# Shaping a nanobody against PurS

A tyrosine on a β-strand marks one end of a binding site on the target, phosphoribosylformylglycinamidine synthase subunit PurS from Thermoplasmata. The site also takes in a helix and loops rich in charged residues. Every structure and binding outcome here is predicted, and none is measured.

Target sequence: MAVVEIRISLKEGVEDPEGKNTKKALELLGYNVGDVRVSKVFTIEINEHRDVLEVAKDMCKRLLANPVIHNYDIKLVMTDDEKAVQ

Starting nanobody: EVQLVESGGGLVQPGGSLRLSCAASGFTFSQFYMSWVRQAPGKGLEWIGVISSSGSANYNPSLKSLVTISRDNSKNTLYLQMNSLRAEDTATYYCARVVYISGDYTSLEFDIWGQGTTVTVSS

Computed backbone of the complex, before any changes:
Amino acid sequence: MAVVEIRISLKEGVEDPEGKNTKKALELLGYNVGDVRVSKVFTIEINEHRDVLEVAKDMCKRLLANPVIHNYDIKLVMTDDEKAVQ
Amino acid sequence: EVQLVESGGGLVQPGGSLRLSCAASGFTFSQFYMSWVRQAPGKGLEWIGVISSSGSANYNPSLKSLVTISRDNSKNTLYLQMNSLRAEDTATYYCARVVYISGDYTSLEFDIWGQGTTVTVSS
């Protein structure tokens, strides 16, 4: 069993309406902020007995990310091998 | 315990070739992306490339013509073949186990490092 975090973010130049609306709301509350960008994080438990970073990358390519508008990154958060390291 | 042990470093003439090995133990090698990273004397770390568990490699564009990364999962061994070596390739070479990738491989993070093997390119 392993847990990965997959962050899906917008590419440079892609409009982020949620980020723009959030910036406006923060300014109305009195904060002095610059650009606001919104990303989505999936935390996934993978129960396969193969390379979970490779599995997660395939999930991004097939479902979680749109290559036209998204970047993604994948972090291995926990694995059974993590205990063997410690 | 988890270990990565590099070998194959030494003194080599400019224009020469060298193959480095990284022996892995204490974890399921075939389930991890692996990477080579180097550090020239007095310089920061420079990423060389990454290889998936299935053998697909991606390289630092500035080094792509000089290096080939391969692995033999049955021997728990990662390899770095270097060709046409130059004095600027003098460095300590490390293998590392990957725990973070960006989709374009421009960002990587590592949790386990070897001790390194030193390559000196000199006349």
């Amino acid at each position: 069993m392993a847990v990965v975090e997959i962050r899906i973010s917008l590419k440079e130049g892609v409009e982020d309406p949620e980020g723009k609306n959030t910036k406006k709301a923060l300014e109305l509350l009195g904060y002095n902020v610059g650009d606001v960008r919104v990303s989505k994080v999936f935390t996934i438990e993978i129960n396969e007995h193969r390379d979970v970073l490779e599995v997660a990358k395939d999930m991004c390519k097939r479902l979680l990310a749109n290559p036209v508008i998204h970047n993604y990154d994948i972090k291995l958060v926990m694995t059974d091998d993590e205990k063997a390291v410690q | 315990e988890v270990q990565l042990v590099e070998s194959g470093g030494g003194l080599v003439q400019p224009g020469g070739s060298l193959r480095l090995s990284c022996a892995a133990s204490g974890f399921t090698f075939s389930q991890f992306y692996m990477s080579w990273v180097r550090q020239a004397p007095g310089k920061g770390l420079e990423w060389i490339g990454v290889i998936s568990s299935s053998g697909s490699a991606n390289y630092n564009p500035s080094l792509k013509s000089l290096v080939t990364i391969s692995r033999d999962n049955s021997k728990n061994t990662l390899y770095l073949q270097m060709n046409s070596l130059r004095a600027e390739d003098t460095a300590t070479y490390y293998c590392a186990r990957v725990v973070y990738i960006s989709g374009d491989y421009t960002s990587l993070e590592f949790d386990i490092w070897g001790q390194g093997t030193t390559v000196t390119v000199s006349s």

Numbering runs sequentially along each chain, not by an antibody scheme. Residues belong to the binder unless marked "target".

Initially, binding loop CDR3 pairs its backbone with the target strand, while CDR1 and CDR2 meet the region around target D51 and E54. Each variant adds swaps to the running best, which is replaced only when a variant improves on it.

## Variant 1

Q: Can R97M with Y105P be regarded as beneficial for engaging the target?

A: No, the pair is predicted to be highly detrimental. In CDR3, R97 has no steady target contact and Y105 rests against target K57. The variant cannot be placed reliably. Proline may distort the loop, but neither swap is isolated.

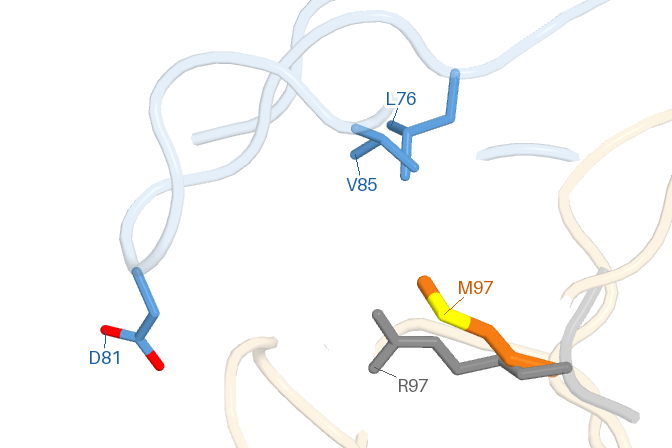
R97M near target L76, D81 and V85, with the old side chain gray, the new one orange and target residues blue. In every panel, a dashed line is a polar contact in that particular model; the discussion ignores those that don't recur across predictions.

## Variant 2

Q: Might Y33R make this a weaker binder?

A: Yes, a far weaker one in the prediction. Y33 in CDR1 lies against target D51, L53 and E54, and arginine yields no dependable pose. Despite the nearby acids, positive charge apparently cannot replace the ring's packing.

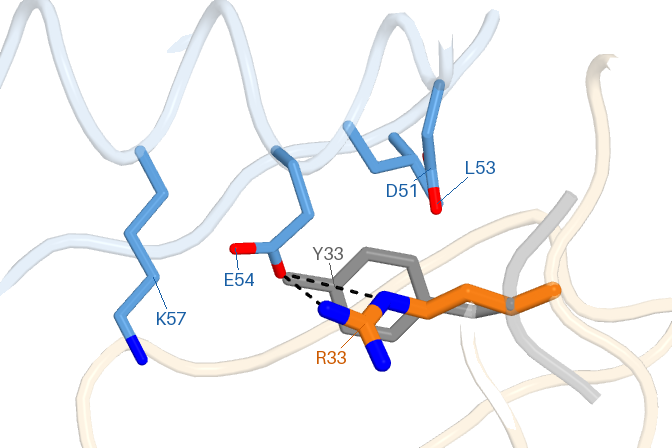
Y33R near target D51, L53, E54 and K57.

## Variant 3

Q: Do Q31S, S52Y, G103S and Y105S weaken the interaction?

A: Yes, the modelled interaction weakens. Beforehand, Q31 hydrogen-bonds to the backbone of target H49, S52 grazes target E54, and G103 and Y105 both engage target K57. With no trustworthy pose afterward, the cause stays open.

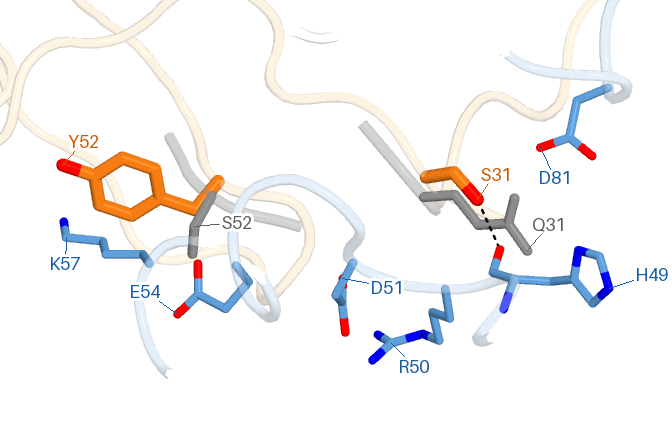
Q31S and S52Y near target H49, R50, D51 and E54.

## Variant 4

Q: Where does F32N with Y105Q stand relative to the running best?

A: Behind it in predicted binding. F32 in CDR1 gives up its packing against target L76, and N32 only brushes target D51. Q105 scarcely reaches target K57. Hydrogen bonds from S54 to target E54 and G103 to target K57 also go, as does I101's packing against target I74, suggesting wider loosening.

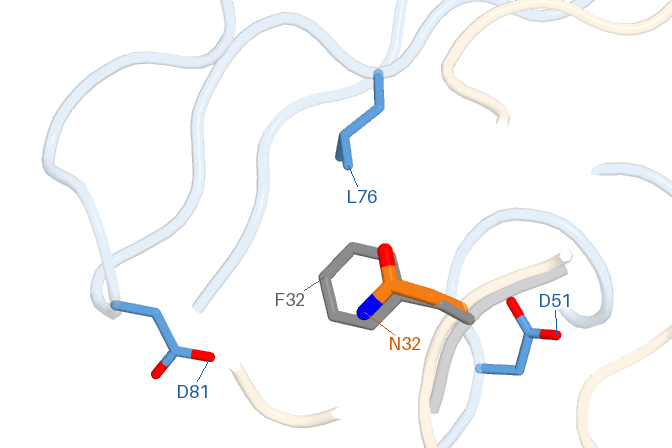
F32N near target D51, L76 and D81.

## Variant 5

Q: If the running best acquires T28Q, S52G, R97Q and G103A, which way does binding move?

A: Sharply downward, by prediction. Of these positions, only G103 has firm contacts, through backbone hydrogen bonds to target K57 and Y72. Alanine might disturb that geometry, but four swaps and no reliable pose leave this uncertain.

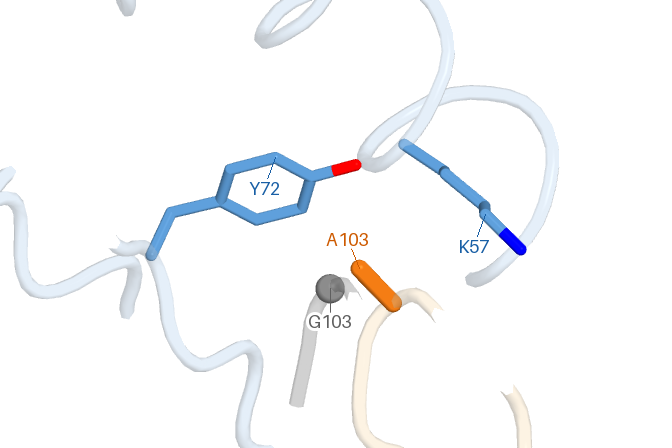
G103A near target K57 and Y72.

## Variant 6

Q: Can Q31R with Y100F be considered beneficial?

A: Yes, the pair is predicted to help, and both swaps carry forward. R31 keeps the bond to the backbone of target H49 and adds a salt bridge to target D81. F100 in CDR3 loses the hydrogen bond to target D73 but still covers target D73, I74 and K75. The new charge pair plausibly helps, though neither swap is tested alone.

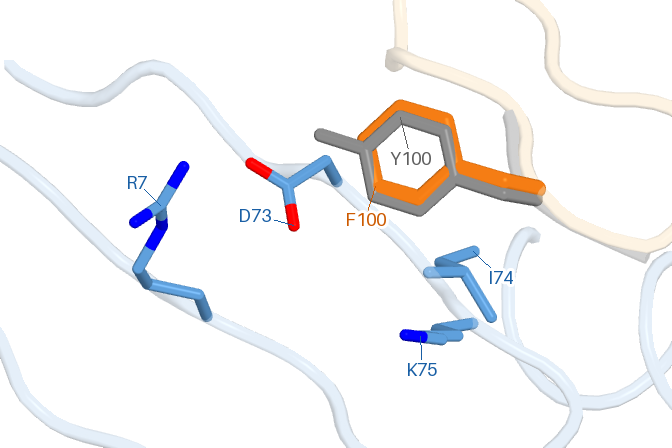
Y100F near target D73, I74 and K75.

## Variant 7

Q: Would F100V and Y105E make a weaker binder?

A: Yes, weaker as modelled. The smaller V100 retains only target K75, and G103 loses its bond to target K57. E105 gains a salt bridge to that lysine and R31 a bond to the backbone of target E48, apparently too little compensation.

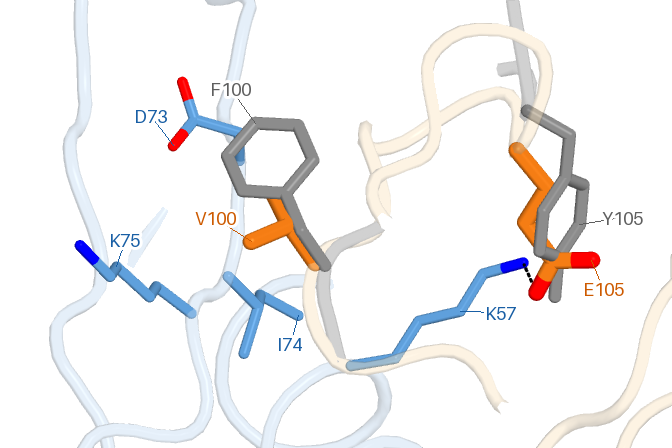
F100V and Y105E near target K57, D73, I74 and K75.

## Variant 8

Q: Do R31E and Y105Q weaken the interaction?

A: Yes, the computed interaction weakens greatly. E31 puts a negative charge beside target D81, probably turning attraction into repulsion, and loses the bond to target H49. Q105 hardly meets target K57, and G103's bond to that lysine disappears.

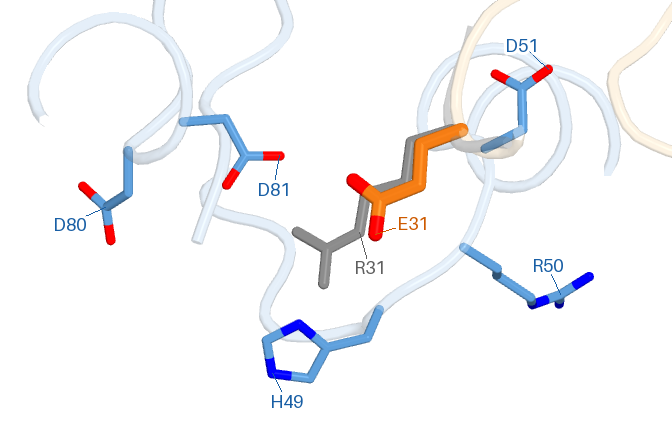
R31E near target H49, R50 and D81.

## Variant 9

Q: Where do F100Y, G103S, Y105G and F110Y leave the binder?

A: Behind the running best in predicted binding. Y100 regains its bond to target D73, S103 trades a bond to target K57 for closer contact with target Y72, and position 110 still has no steady contact. G105 cannot pack against target K57, a loss that may outweigh even a new salt bridge from E109 to target K75.

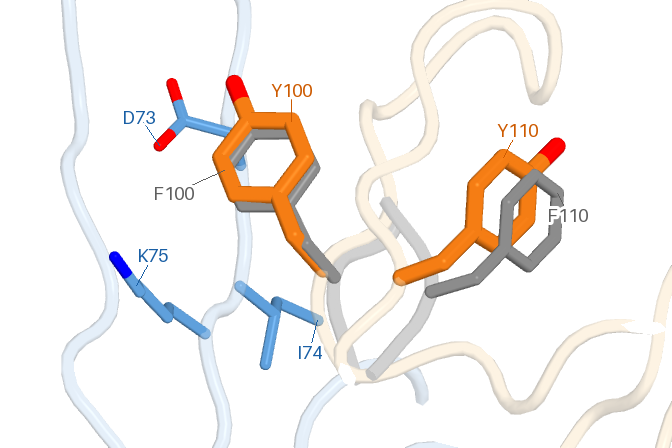
F100Y and F110Y with target D73, I74 and K75.

## Variant 10

Q: Suppose F32Y, S53D, I101P and G103D arrive together: where does binding go?

A: Far downward in the prediction, with no credible pose. S53 in CDR2 bonds to target D51 and E54, which would likely repel aspartate. Proline lacks a backbone NH, so it could break I101's pairing with target I74. The other swaps may contribute too.

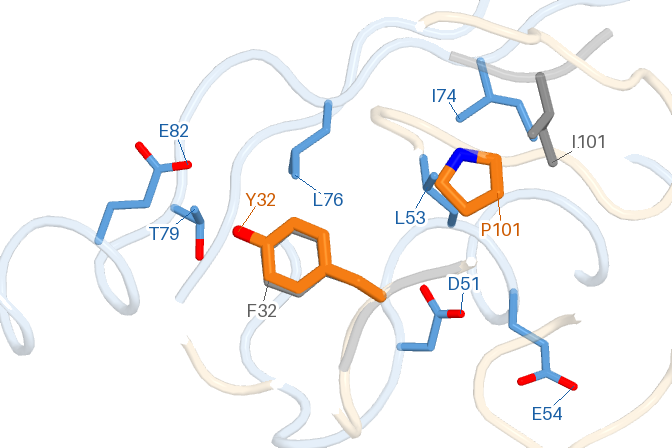
I101P and F32Y, laid onto the earlier design's pose, near target L53, I74 and L76.

## Variant 11

Q: Can F32N alone be regarded as beneficial?

A: Yes, predicted binding improves, and the swap carries forward. Packing against target L76 gives way to a glancing contact with target D51, while S52 gains a hydrogen bond to target E54. That indirect gain may explain it. Variant 4's setback could therefore reflect Y105Q or its different background.

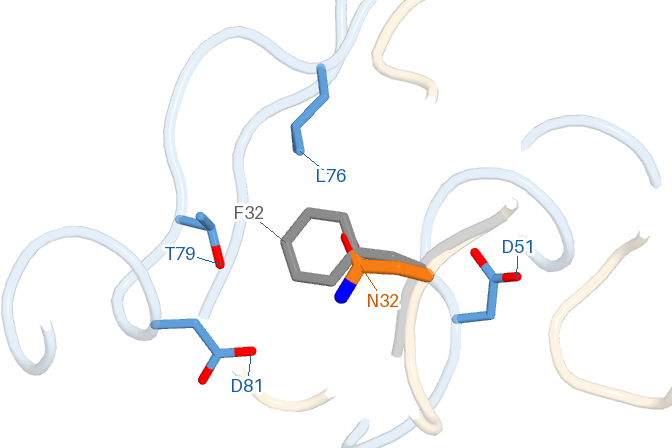
F32N near target D51, L76, T79 and D81.

## Variant 12

Q: Might S52R, S54K, G103Y and Y105W make a weaker binder?

A: Yes, one predicted to be much weaker. Both serines hydrogen-bond to target E54, while G103 and Y105 meet target K57. All four replacements are larger, so crowding is plausible, but no reliable pose confirms it.

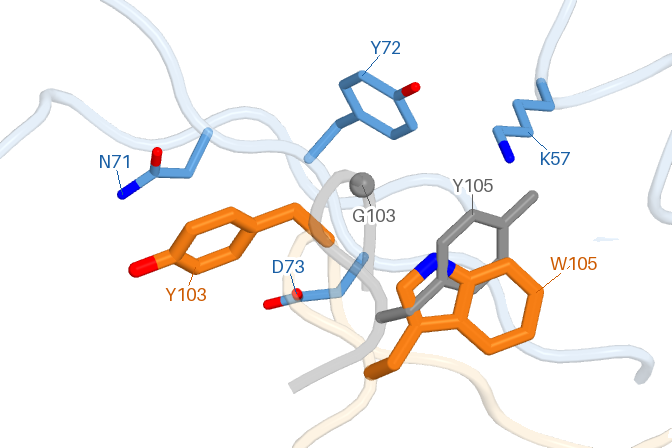
G103Y and Y105W near target K57, N71, Y72 and D73.

## Variant 13

Q: Does S30Y weaken the interaction?

A: Yes, it weakens in the model. S30 in CDR1 has no steady partner, and tyrosine merely grazes target H49. Meanwhile S52 loses its bond to target E54, so the cost may be indirect.

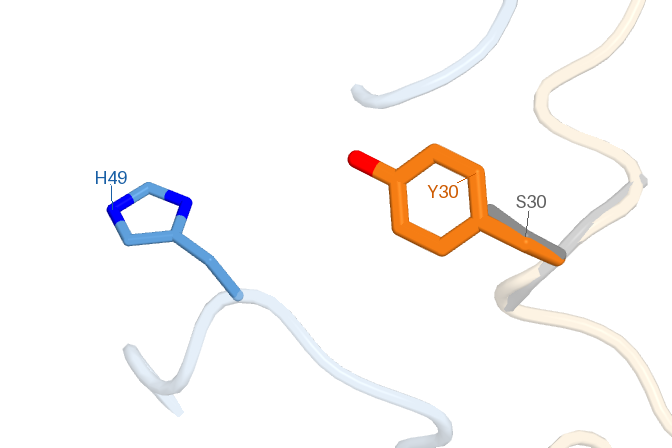
S30Y near target H49.

## Variant 14

Q: Where does V99Y stand against the running best?

A: Behind it in computed binding. This CDR3 position keeps its backbone bond with target L76, but its packing moves from that leucine to target K75. Compact valine seems better suited to the hydrophobic contact.

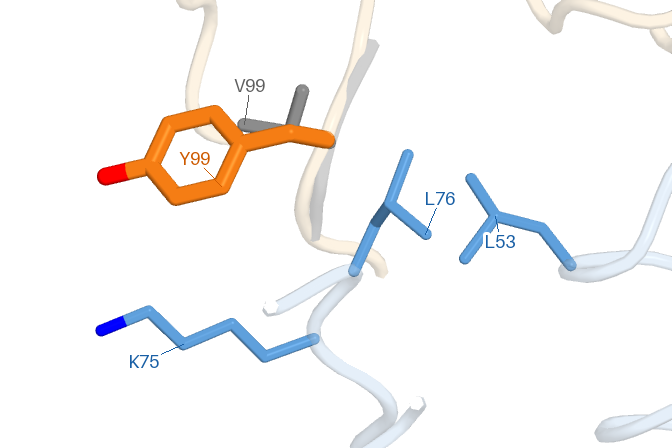
V99Y near target L53, K75 and L76.

## Variant 15

Q: With G26T, S53T, S102T and Y105F, which way would binding move?

A: Steeply downward, as predicted. G26 and S102 touch the target only lightly, whereas S53 bonds to target D51 and E54 and Y105 leans on target K57. Threonine's extra methyl may crowd position 53, but without a dependable pose that is conjecture.

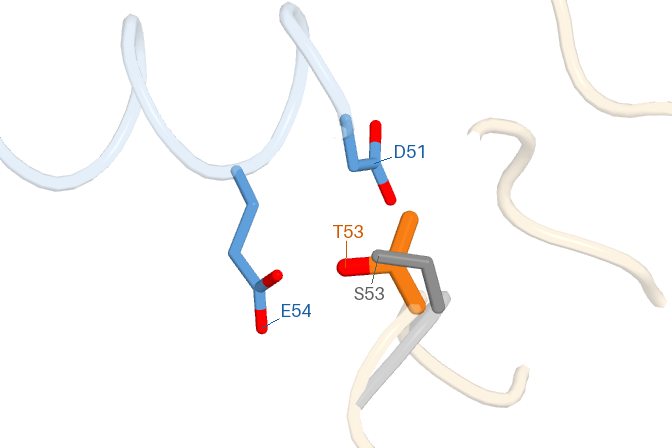
S53T, laid onto the earlier design's pose, near target D51 and E54.

## Variant 16

Q: Can R97K be counted as beneficial?

A: No, it is predicted to be detrimental. In the running best, R97 now forms a salt bridge with target E82, which lysine scarcely reaches. The charge is unchanged, so arginine's length and broad tip probably matter.

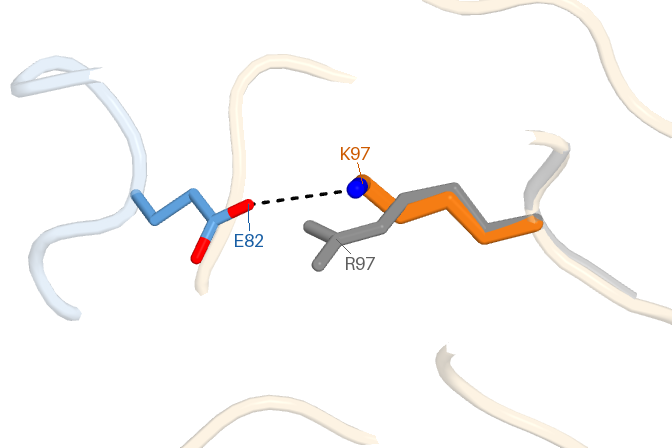
R97K near target E82.

## Variant 17

Q: Would R31S, Y33A, N58K and V99A make a weaker binder?

A: Yes, far weaker by prediction, with no convincing pose. N58 has no steady contact. The other swaps shorten side chains that cover target H49 and R50 (R31), target D51, L53 and E54 (Y33), and target L76 (V99). Lost packing is a likely cause.

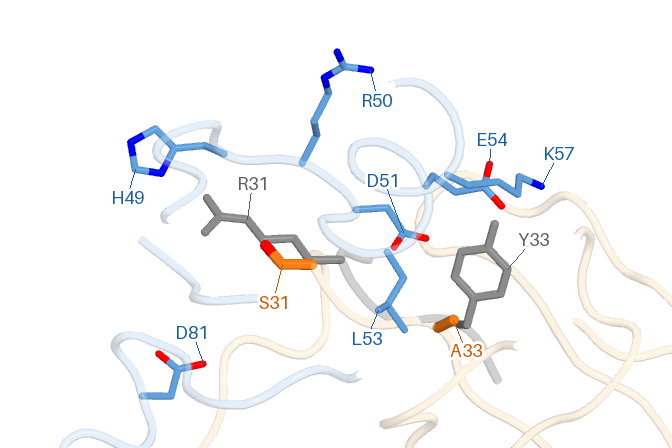
R31S and Y33A near target H49, R50, D51, L53 and E54.

## Variant 18

Q: Do V99L and F100G weaken the interaction?

A: Yes, the modelled interaction weakens severely. L99 keeps its backbone bond but packs against target K75 instead of target L76, and G100 has no ring to cover target D73 and K75. The binder shifts, and S52 and S53 lose their bonds to target E54. This stretch of CDR3 may help position the other loops.

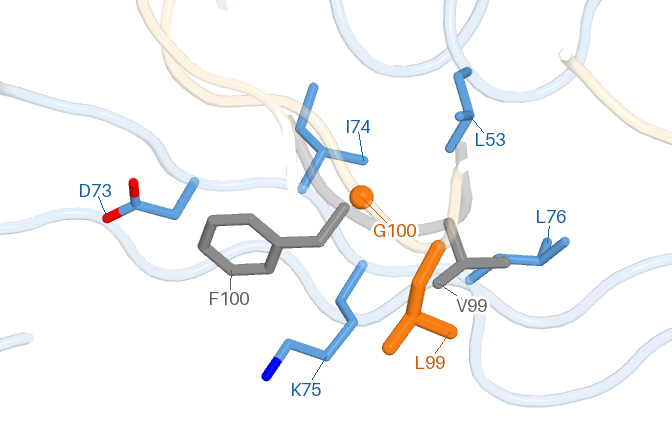
V99L and F100G near target D73, I74, K75 and L76.

## Variant 19

Q: Where do G26M, S30Y, N32F and G103S place the binder?

A: Ahead of the running best in predicted binding, and all four are kept. In CDR1, M26 gains a backbone bond with target K83, Y30 skims target H49, R50 and D51, and the restored F32 lies against target L76 and D81. S103 drops the bond to target K57 but adds one to the backbone of target Y72.

T28 and R31 also make new contacts, while S53 loses bonds to target D51 and E54. Since S30Y alone hurts and removing F32 earlier helps, these swaps appear to depend on context.

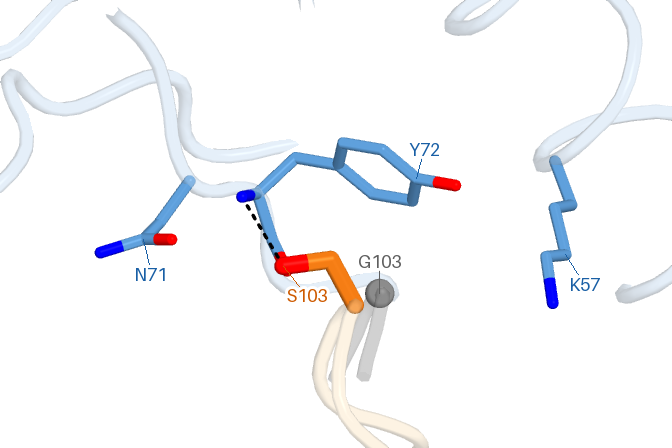
G103S near target K57, N71 and Y72.

## What this target wants

Variant 19 is the overall best and is predicted to bind far better than the start. It carries G26M, S30Y, Q31R, Y100F and G103S.

Final sequence: EVQLVESGGGLVQPGGSLRLSCAASMFTFYRFYMSWVRQAPGKGLEWIGVISSSGSANYNPSLKSLVTISRDNSKNTLYLQMNSLRAEDTATYYCARVVFISSDYTSLEFDIWGQGTTVTVSS

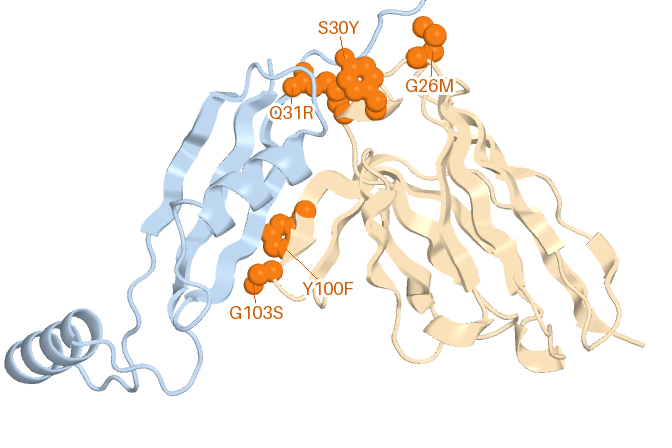
The final complex, with the target pale blue, the binder pale orange and side chains that differ from the start as orange spheres.

The predictions favor a CDR3 that pairs with the target strand: V99, I101 and S103 make backbone bonds with target L76, I74 and Y72, respectively. They prefer compact valine at 99, an aromatic ring at 100, and glycine or serine at 103. Y105 meets target K57, and every variant replacing it falls behind, though it is never swapped alone.

Around target D51 and E54, they favor the ring of Y33 and small hydrogen-bonding serines at 52 to 54. Arginines at 31 and 97 suit the acidic target D81 and E82.

They argue against acids at 31 or 53, proline in CDR3, bulk at the CDR2 serines and stripping side chains from the packed core, although most of those warnings come from combined swaps. Charge alone is a poor guide, as Y33R and R97K suggest, and choices at 30 and 32 need judging alongside the other swaps.